The target is the flagellar FliJ protein from an unclassified member of the Cyanobacteriota.

Target sequence: MSSGSTATAQFVPPRIKGFRFKLETLHRLRQRAFERIHGEFAQALGRLNELKQTKAELDEAITRLLNPDAAQLVDNPMLYHQRFGYLTTLKQQGVQLNQQIVLATHQVNHKQYELRQAHVAKRTLETLWEKQAKAFAAQQDRKAEMALEDQIMMRFGRHDQLKPTASK

Starting sequence of the 64-residue minibinder: SKFTDEELQSLVDRFMARFPGLKKEEDVLEALSEFLEENEDEVTSDEQNEQLHLAVLAAVKAAQ

The two are predicted to dock like this:
């Protein structure tokens, strides 16, 4: 099962009141590019799989010709020669099909590389989004702490005044 | 509503002057985020954001 156990988790935009990621438009563009390249990769992979299936069917046909039903060949020498010519044709088709599989494999590898690059570009923004959301939340926490300290200062005066030292 | 070519170039020039010598994309993106926050009044629509994002990335690449 080649499931998502090793796949990247889907990005969940941070939901923090008052926070807005300034580069959402660029993230949308990179998400669309990733989706387009993913579709192109799926098409390239589909074409490769079709060629491999055709090759597997061709190899089966060749195998059957190499292991003939002896009763069919004994009674007709001309049929024996026709089988040899057909085998030669199938082997030539196999060479051509292998060449097409090589080319299709290169196309899949190229699209996989492009997909990886599009994913990295999208993840760079998502990491920045998460970093900025965390920084925003920390700043809001500091503002709330300072507002509470000011309220305490107004109610109790200076005897409770301890300047908080910024912690690491 | 889109920026005119003059408005867009002015913003790109200001970005490049504000954040000189950036090379890594991550640093460019952080700088762009800060620039957008500083200039919220001038960059208000999705179309303007798209124009500026693309123009800044192109200008930084060209400067490398």
């Amino acid at each position: 099962m080649s499931s998502g156990s090793t796949a990247t988790a889907q990005f969940v935009p941070p939901r923090i009141k008052g926070f807005r990621f300034k580069l959402e438009t660029l993230h949308r563009l990179r998400q669309r590019a990733f989706e387009r390249i993913h579709g192109e990769f799926a098409q390239a992979l589909g074409r490769l799989n079709e060629l491999k299936q055709t090759k597997a069917e061709l190899d089966e046909a060749i195998t059957r010709l190499l292991n003939p039903d002896a009763a069919q060949l004994v009674d007709n020498p001309m049929l024996y020669h026709q089988r040899f010519g057909y085998l030669t044709t199938l082997k030539q088709q196999g060479v051509q099909l292998n060449q097409q599989i090589v080319l299709a494999t290169h196309q899949v590898n190229h699209k996989q590389y492009e997909l990886r690059q599009a994913h990295v570009a999208k993840r760079t923004l998502e990491t920045l989004w998460e970093k900025q959301a965390k920084a925003f939340a920390a700043q809001q926490d500091r503002k709330a702490e300072m507002a509470l300290e000011d309220q305490i200062m107004m109610r109790f005066g200076r005897h409770d005044q301890l300047k908080p030292t910024a912690s690491k | 509503s889109k920026f005119t070519d003059e408005e867009l170039q002015s913003l790109v020039d200001r970005f490049m002057a504000r954040f000189p010598g950036l090379k890594k994309e991550e640093d460019v993106l952080e700088a762009l985020s800060e620039f957008l926050e500083e200039n919220e009044d001038e960059v208000t629509s999705d179309e303007q954001n798209e124009q500026l994002h693309l123009a800044v990335l192109a200008a930084v690449k060209a400067a490398q």

All structures and binding outcomes here are computed predictions, with no experimental measurement behind them.

In the first trial, the binder's Glu25, on helix 2, forms a salt bridge with the target's Arg30. Does mutating Glu25 to Leu make the binder stickier? No, it is predicted to be less sticky. Leucine only grazes the target's Thr124, and losing the charge pair probably explains the drop. The starting design remains the template, the best design so far and the one on which the next mutation is made.

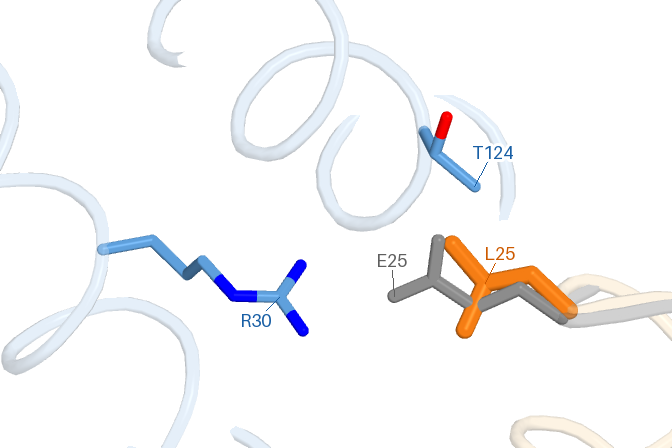
Glu25 to Leu near the target's Arg30 and Thr124, with the old side chain gray, the new one orange and target residues blue. In every panel, a dashed line is a polar contact in that particular model; some don't hold up in repeat predictions, and the text doesn't count them.

Is there a binding penalty from Glu25 to Arg, which reverses the charge facing the target's Arg30? Yes, a large one is predicted. No reliable bound arrangement emerges, plausibly because repulsion between like charges replaces the salt bridge.

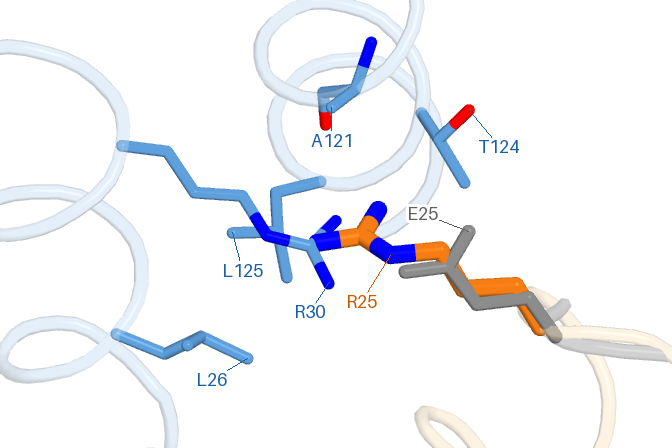
Glu25 to Arg, laid onto the template's pose, with the target's Leu26, Arg30, Ala121, Thr124 and Leu125.

The binder's Leu29, also on helix 2, rests against the target's Leu23 and Leu125. What happens to binding with Leu29 to Ile? Predicted binding falls sharply, and the binder cannot be placed with confidence. Isoleucine is the same size as leucine but branches closer to the backbone, so this hydrophobic patch seems sensitive to shape.

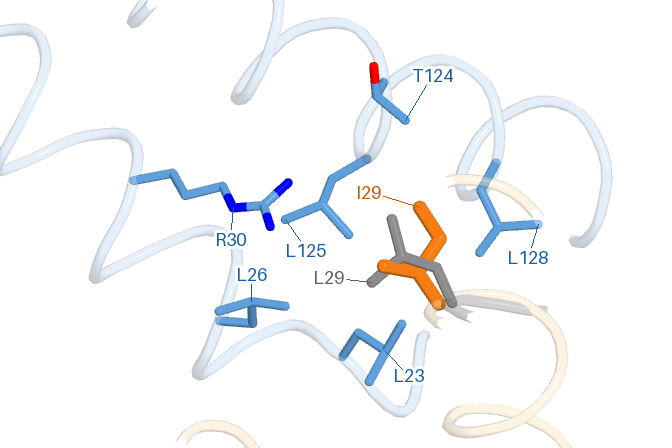
Leu29 to Ile among the target's Leu23, Leu26, Arg30, Thr124, Leu125 and Leu128.

The binder's Gln48, on helix 3, has no lasting contact with the target. Does the binder bind better with Gln48 to Met? Yes, it is predicted to bind better, and this design becomes the template. Methionine makes no lasting contact either, so direct contacts do not explain the gain. An effect on the binder's own helices is possible.

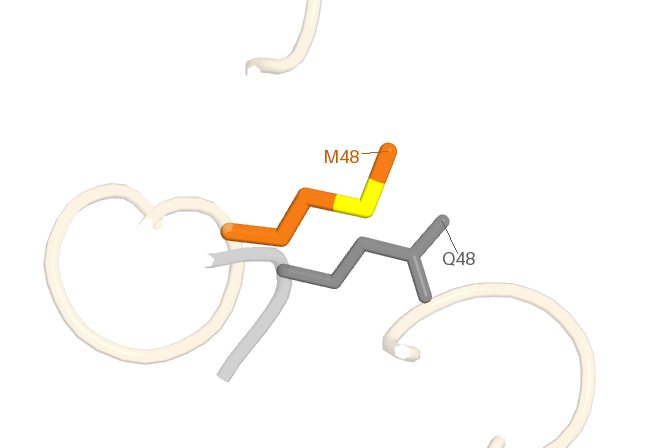
Gln48 to Met, with no target residue close enough to be drawn.

On helix 2, the binder's Leu32 lies against the target's Leu23. Does Leu32 to Phe make the binder stickier? No, it is far less sticky in the prediction, so leucine stays. Phenylalanine still meets Leu23, but the binder's His53 loses its packing on the target's Thr25 and its hydrogen bond to the backbone of Leu26. The binder's Leu57 also leaves that leucine. The bulky ring may push helix 3 out of position.

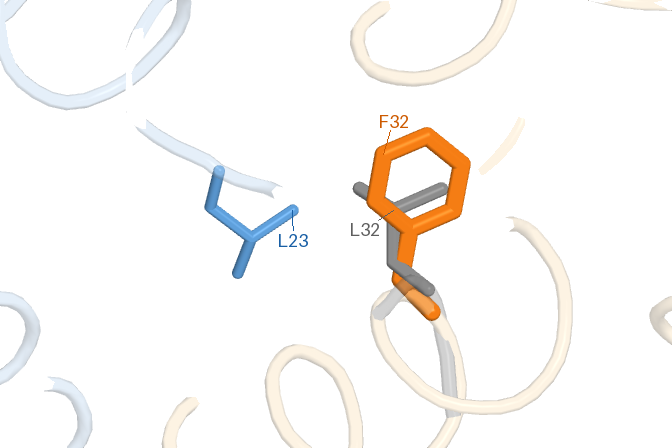
Leu32 to Phe beside the target's Leu23.

Back at the binder's salt bridge with the target's Arg30, is there a penalty from Glu25 to Asn? Yes, the computed penalty is heavy, and no dependable complex appears. Asparagine is polar, but shorter and uncharged. Hydrophobic, positive and neutral polar replacements all fall short here, which suggests that the negative charge matters.

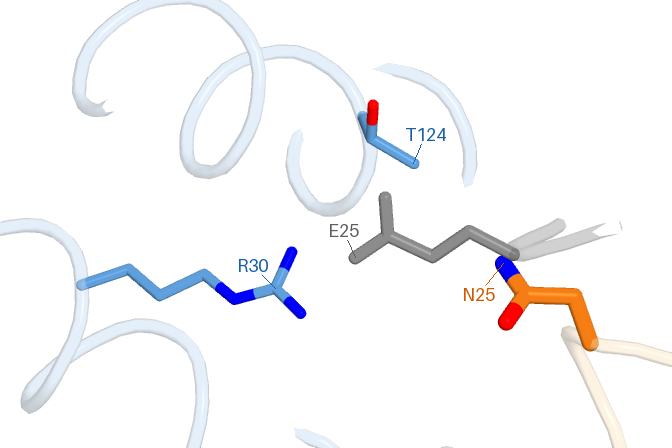
Glu25 to Asn near the target's Arg30 and Thr124.

Suppose the binder's Leu29, which touches the target's Leu23 and Leu125, is mutated to Val. What happens to binding? It is expected to decrease greatly. Valine keeps Leu125 and picks up the target's Leu128 but gives up Leu23, while the binder's Asp46 loses its salt bridge with the target's Arg28. Like isoleucine, valine branches early, and it may seat the helix differently.

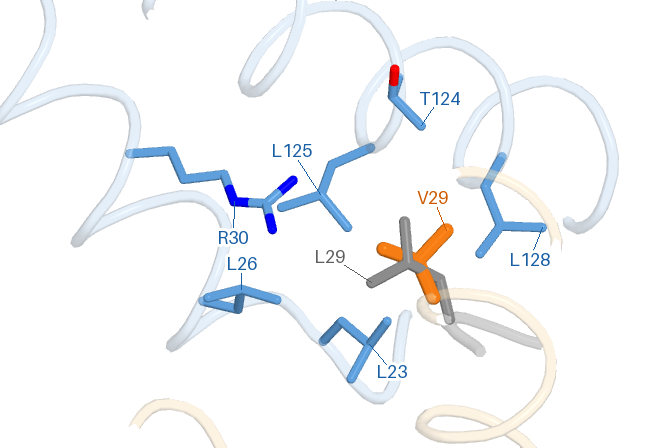
Leu29 to Val among the target's Leu23, Leu26, Arg30, Thr124, Leu125 and Leu128.

The binder's Glu30, on helix 2, leans on the target's Leu128 and forms a salt bridge with Lys131. Does the binder bind better with Glu30 to Asn? No, predicted binding is much worse. Asparagine merely brushes the target's Leu128 and Gln132, and the binder's His53 loses its hold on the target's Thr25 and the Leu26 backbone. This short, polar side chain may cover Leu128 too poorly, though the trial cannot separate lost packing from lost charge.

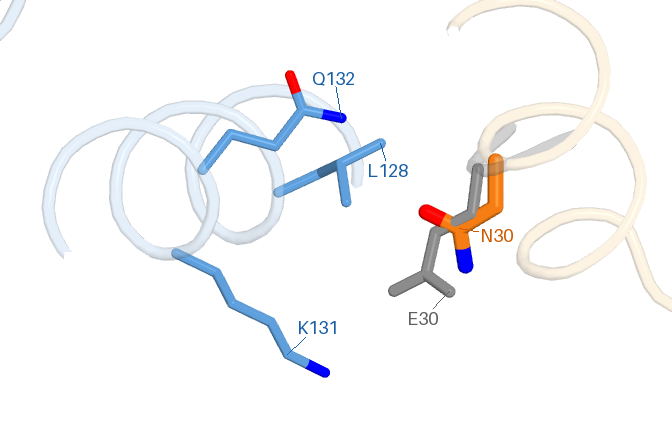
Glu30 to Asn with the target's Leu128, Lys131 and Gln132.

On helix 3, the binder's His53 sits against the target's Leu23, Thr25 and Leu26, and hydrogen-bonds to the Leu26 backbone. Does His53 to Ser make the binder stickier? Yes, it is modelled as stickier, and Ser53 joins Met48 in the template. Serine itself only skims Leu23 and Leu26. However, the binder's Asp46 now rests on Thr25, and its Asn49 hydrogen-bonds to Thr25 and the backbone of the target's Lys22. Removing the ring probably lets this part of helix 3 settle closer.

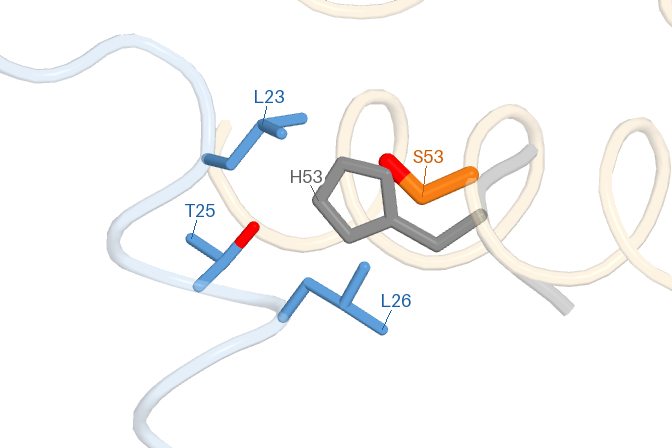
His53 to Ser beside the target's Leu23, Thr25 and Leu26.

In this template, Ser33 on helix 2 touches the target's Leu23 and hydrogen-bonds to Gln132. Is there a binding penalty from Ser33 to Trp? Yes, a penalty is predicted, and serine stays. Tryptophan spreads over the target's Phe19, Phe21, Lys22 and Gln132, and the binder's Leu36 gains contact with Leu23. Yet position 33 loses both Leu23 and the hydrogen bond. The large ring may fit awkwardly despite touching more of the target.

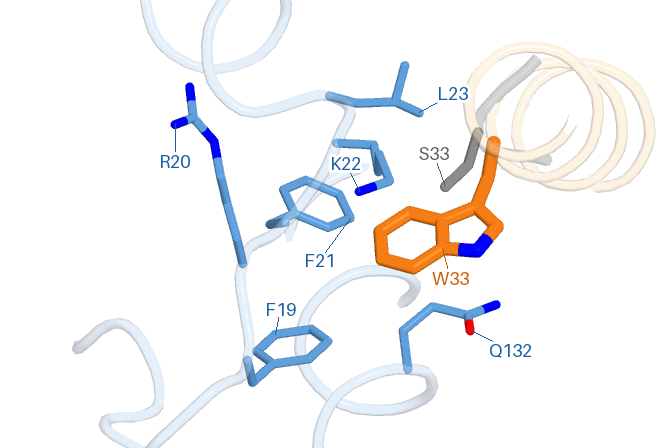
Ser33 to Trp with the target's Phe19, Arg20, Phe21, Lys22, Leu23 and Gln132.

The binder's Leu54, on helix 3, packs against the target's Leu29. What happens to binding with Leu54 to His? Computed binding decreases. Histidine finds no stable contact, the binder's Asp46 comes away from the target's Thr25, and Asn49 loses its hydrogen bond to that threonine. A polar ring is probably a poor partner for leucine, leaving helix 3 less firmly anchored.

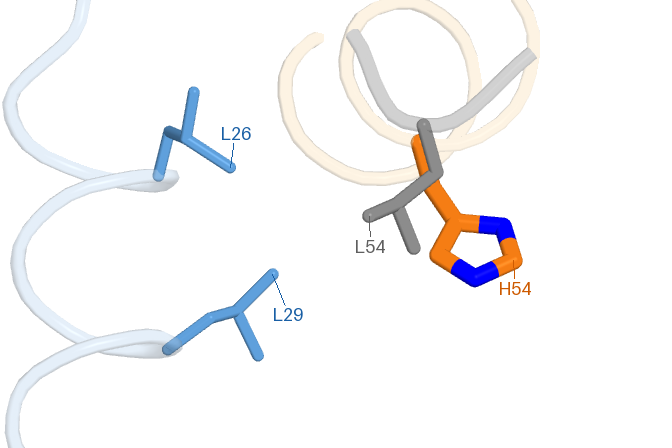
Leu54 to His near the target's Leu26 and Leu29.

Does the binder bind better with Glu30 to Gln, at the position that meets the target's Leu128 and pairs with Lys131? No, the prediction is about the same, so the template keeps glutamate. Glutamine holds on to Leu128 and trades the salt bridge for a hydrogen bond to the target's Gln132. It is as long as glutamate, suggesting that asparagine suffers more from poor packing than from lack of charge.

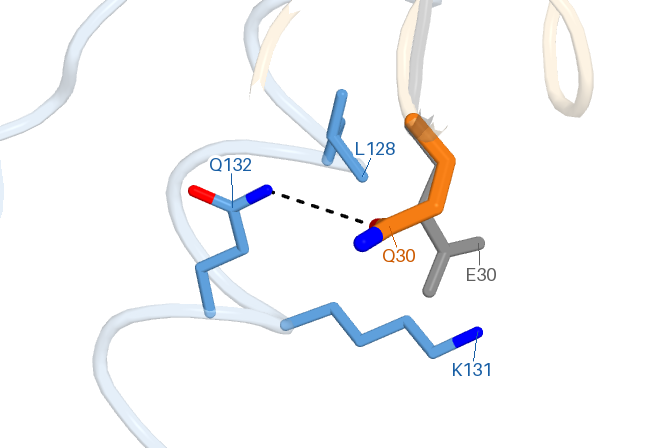
Glu30 to Gln with the target's Leu128, Lys131 and Gln132.

The binder's Leu36, on helix 2, lies along the target's Lys22. Does Leu36 to Val make the binder stickier? No, it is predicted to be about equally sticky, and the template is unchanged. Valine still touches Lys22. A smaller hydrophobic group seems sufficient, presumably against the hydrocarbon part of the lysine.

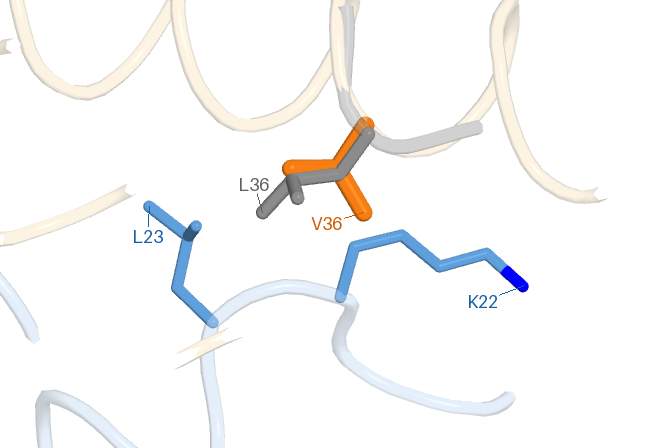
Leu36 to Val beside the target's Lys22 and Leu23.

Is there a penalty from Ser33 to Ala, where the binder's serine contacts the target's Leu23 and hydrogen-bonds to Gln132? None is predicted, and no bonus either, so serine stays. Alanine keeps the Leu23 contact without the hydrogen bond. Taken with the tryptophan result, this suggests that a small side chain against Leu23 matters more than the hydroxyl.

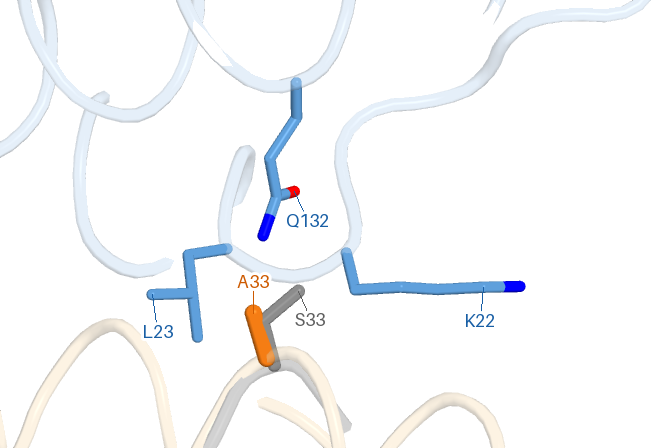
Ser33 to Ala with the target's Lys22, Leu23 and Gln132.

The template's Leu29 now nestles against the target's Leu23, Thr124 and Leu125. What happens to binding with Leu29 to Tyr? Modelled binding decreases. Tyrosine keeps these partners and adds the target's Leu26, but the binder's Glu25 loses its salt bridge with Arg30 and its Ser33 slips off Leu23. The ring appears to make room for itself at its neighbors' expense, again pointing to a site that suits leucine's shape.

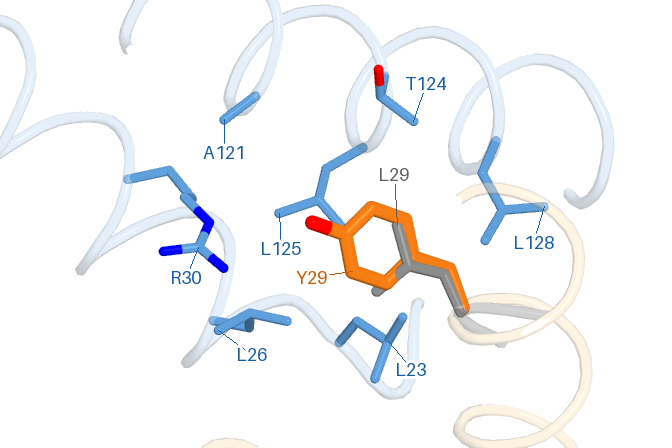
Leu29 to Tyr among the target's Leu23, Leu26, Arg30, Ala121, Thr124, Leu125 and Leu128.

The binder's Glu40, on helix 2, forms a salt bridge with the target's Lys22. Does the binder bind better with Glu40 to Asn? No, it is expected to bind about the same, and the mutation is not carried forward. Asparagine hydrogen-bonds to Lys22 instead, so a neutral polar partner seems adequate here.

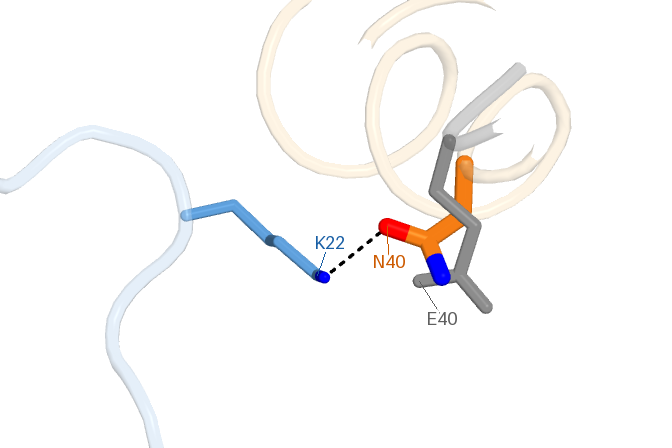
Glu40 to Asn beside the target's Lys22.

Does Glu30 to Ile make the binder stickier, given that the glutamate rests on the target's Leu128 and pairs with Lys131? No, predicted stickiness is about equal, and glutamate remains. Isoleucine preserves the Leu128 contact, while the binder's Glu26 takes over the salt bridge with Lys131. Covering Leu128 is what the tolerated residues share, though the substitute bridge may also help.

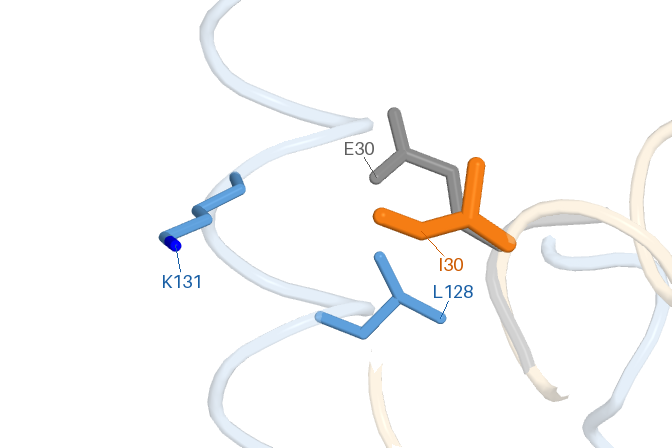
Glu30 to Ile with the target's Leu128 and Lys131.

Is there a binding penalty from Leu36 to Gly, at the binder position lying along the target's Lys22? Yes, the predicted penalty is severe. Glycine makes no lasting contact, the binder's Leu32 and Ser33 come off the target's Leu23, and its Asn49 loses the hydrogen bond to the Lys22 backbone. Unlike valine, glycine has no side chain to pack, and its flexibility may also loosen helix 2.

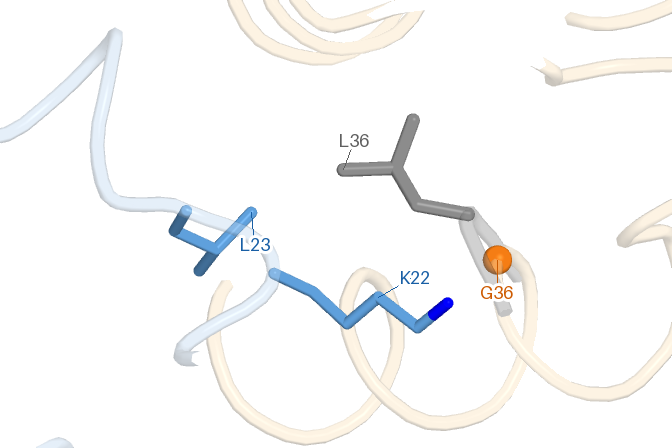
Leu36 to Gly near the target's Lys22 and Leu23.

The best design overall carries Gln48 to Met and His53 to Ser. It is predicted to bind far better than the starting design, and its interface is modelled with confidence.

Final sequence: SKFTDEELQSLVDRFMARFPGLKKEEDVLEALSEFLEENEDEVTSDEMNEQLSLAVLAAVKAAQ

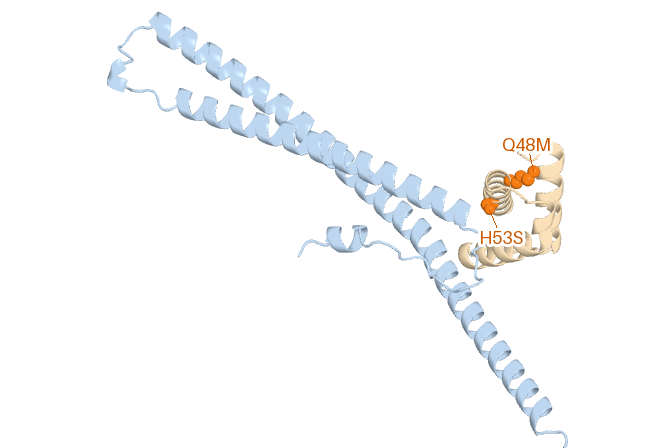
The final complex, with the target pale blue, the binder pale orange, and Met48 and Ser53 as orange spheres.

Against this target, the predictions favor closely fitted hydrophobic packing supported by a key charge pair. On binder helix 2, they favor glutamate at 25 for the target's Arg30, leucine at 29 for Leu23, Thr124 and Leu125, and leucine at 32 for Leu23. Binder position 30 appears to need a side chain that covers the target's Leu128, position 33 a small one, and position 36 a hydrophobic one against Lys22. Position 40 accepts glutamate or asparagine.

On helix 3, the predictions favor a small serine at 53, apparently letting the binder's Asp46 and Asn49 meet the target's Thr25, and leucine at 54 against the target's Leu29. They also favor methionine at 48, for reasons the contacts do not reveal. They argue against losing the negative charge at binder position 25, and against isoleucine or valine at 29, asparagine at 30, glycine at 36 and histidine at 54. Aromatic rings at 29, 32 and 33 are also disfavored, even where they touch more of the target.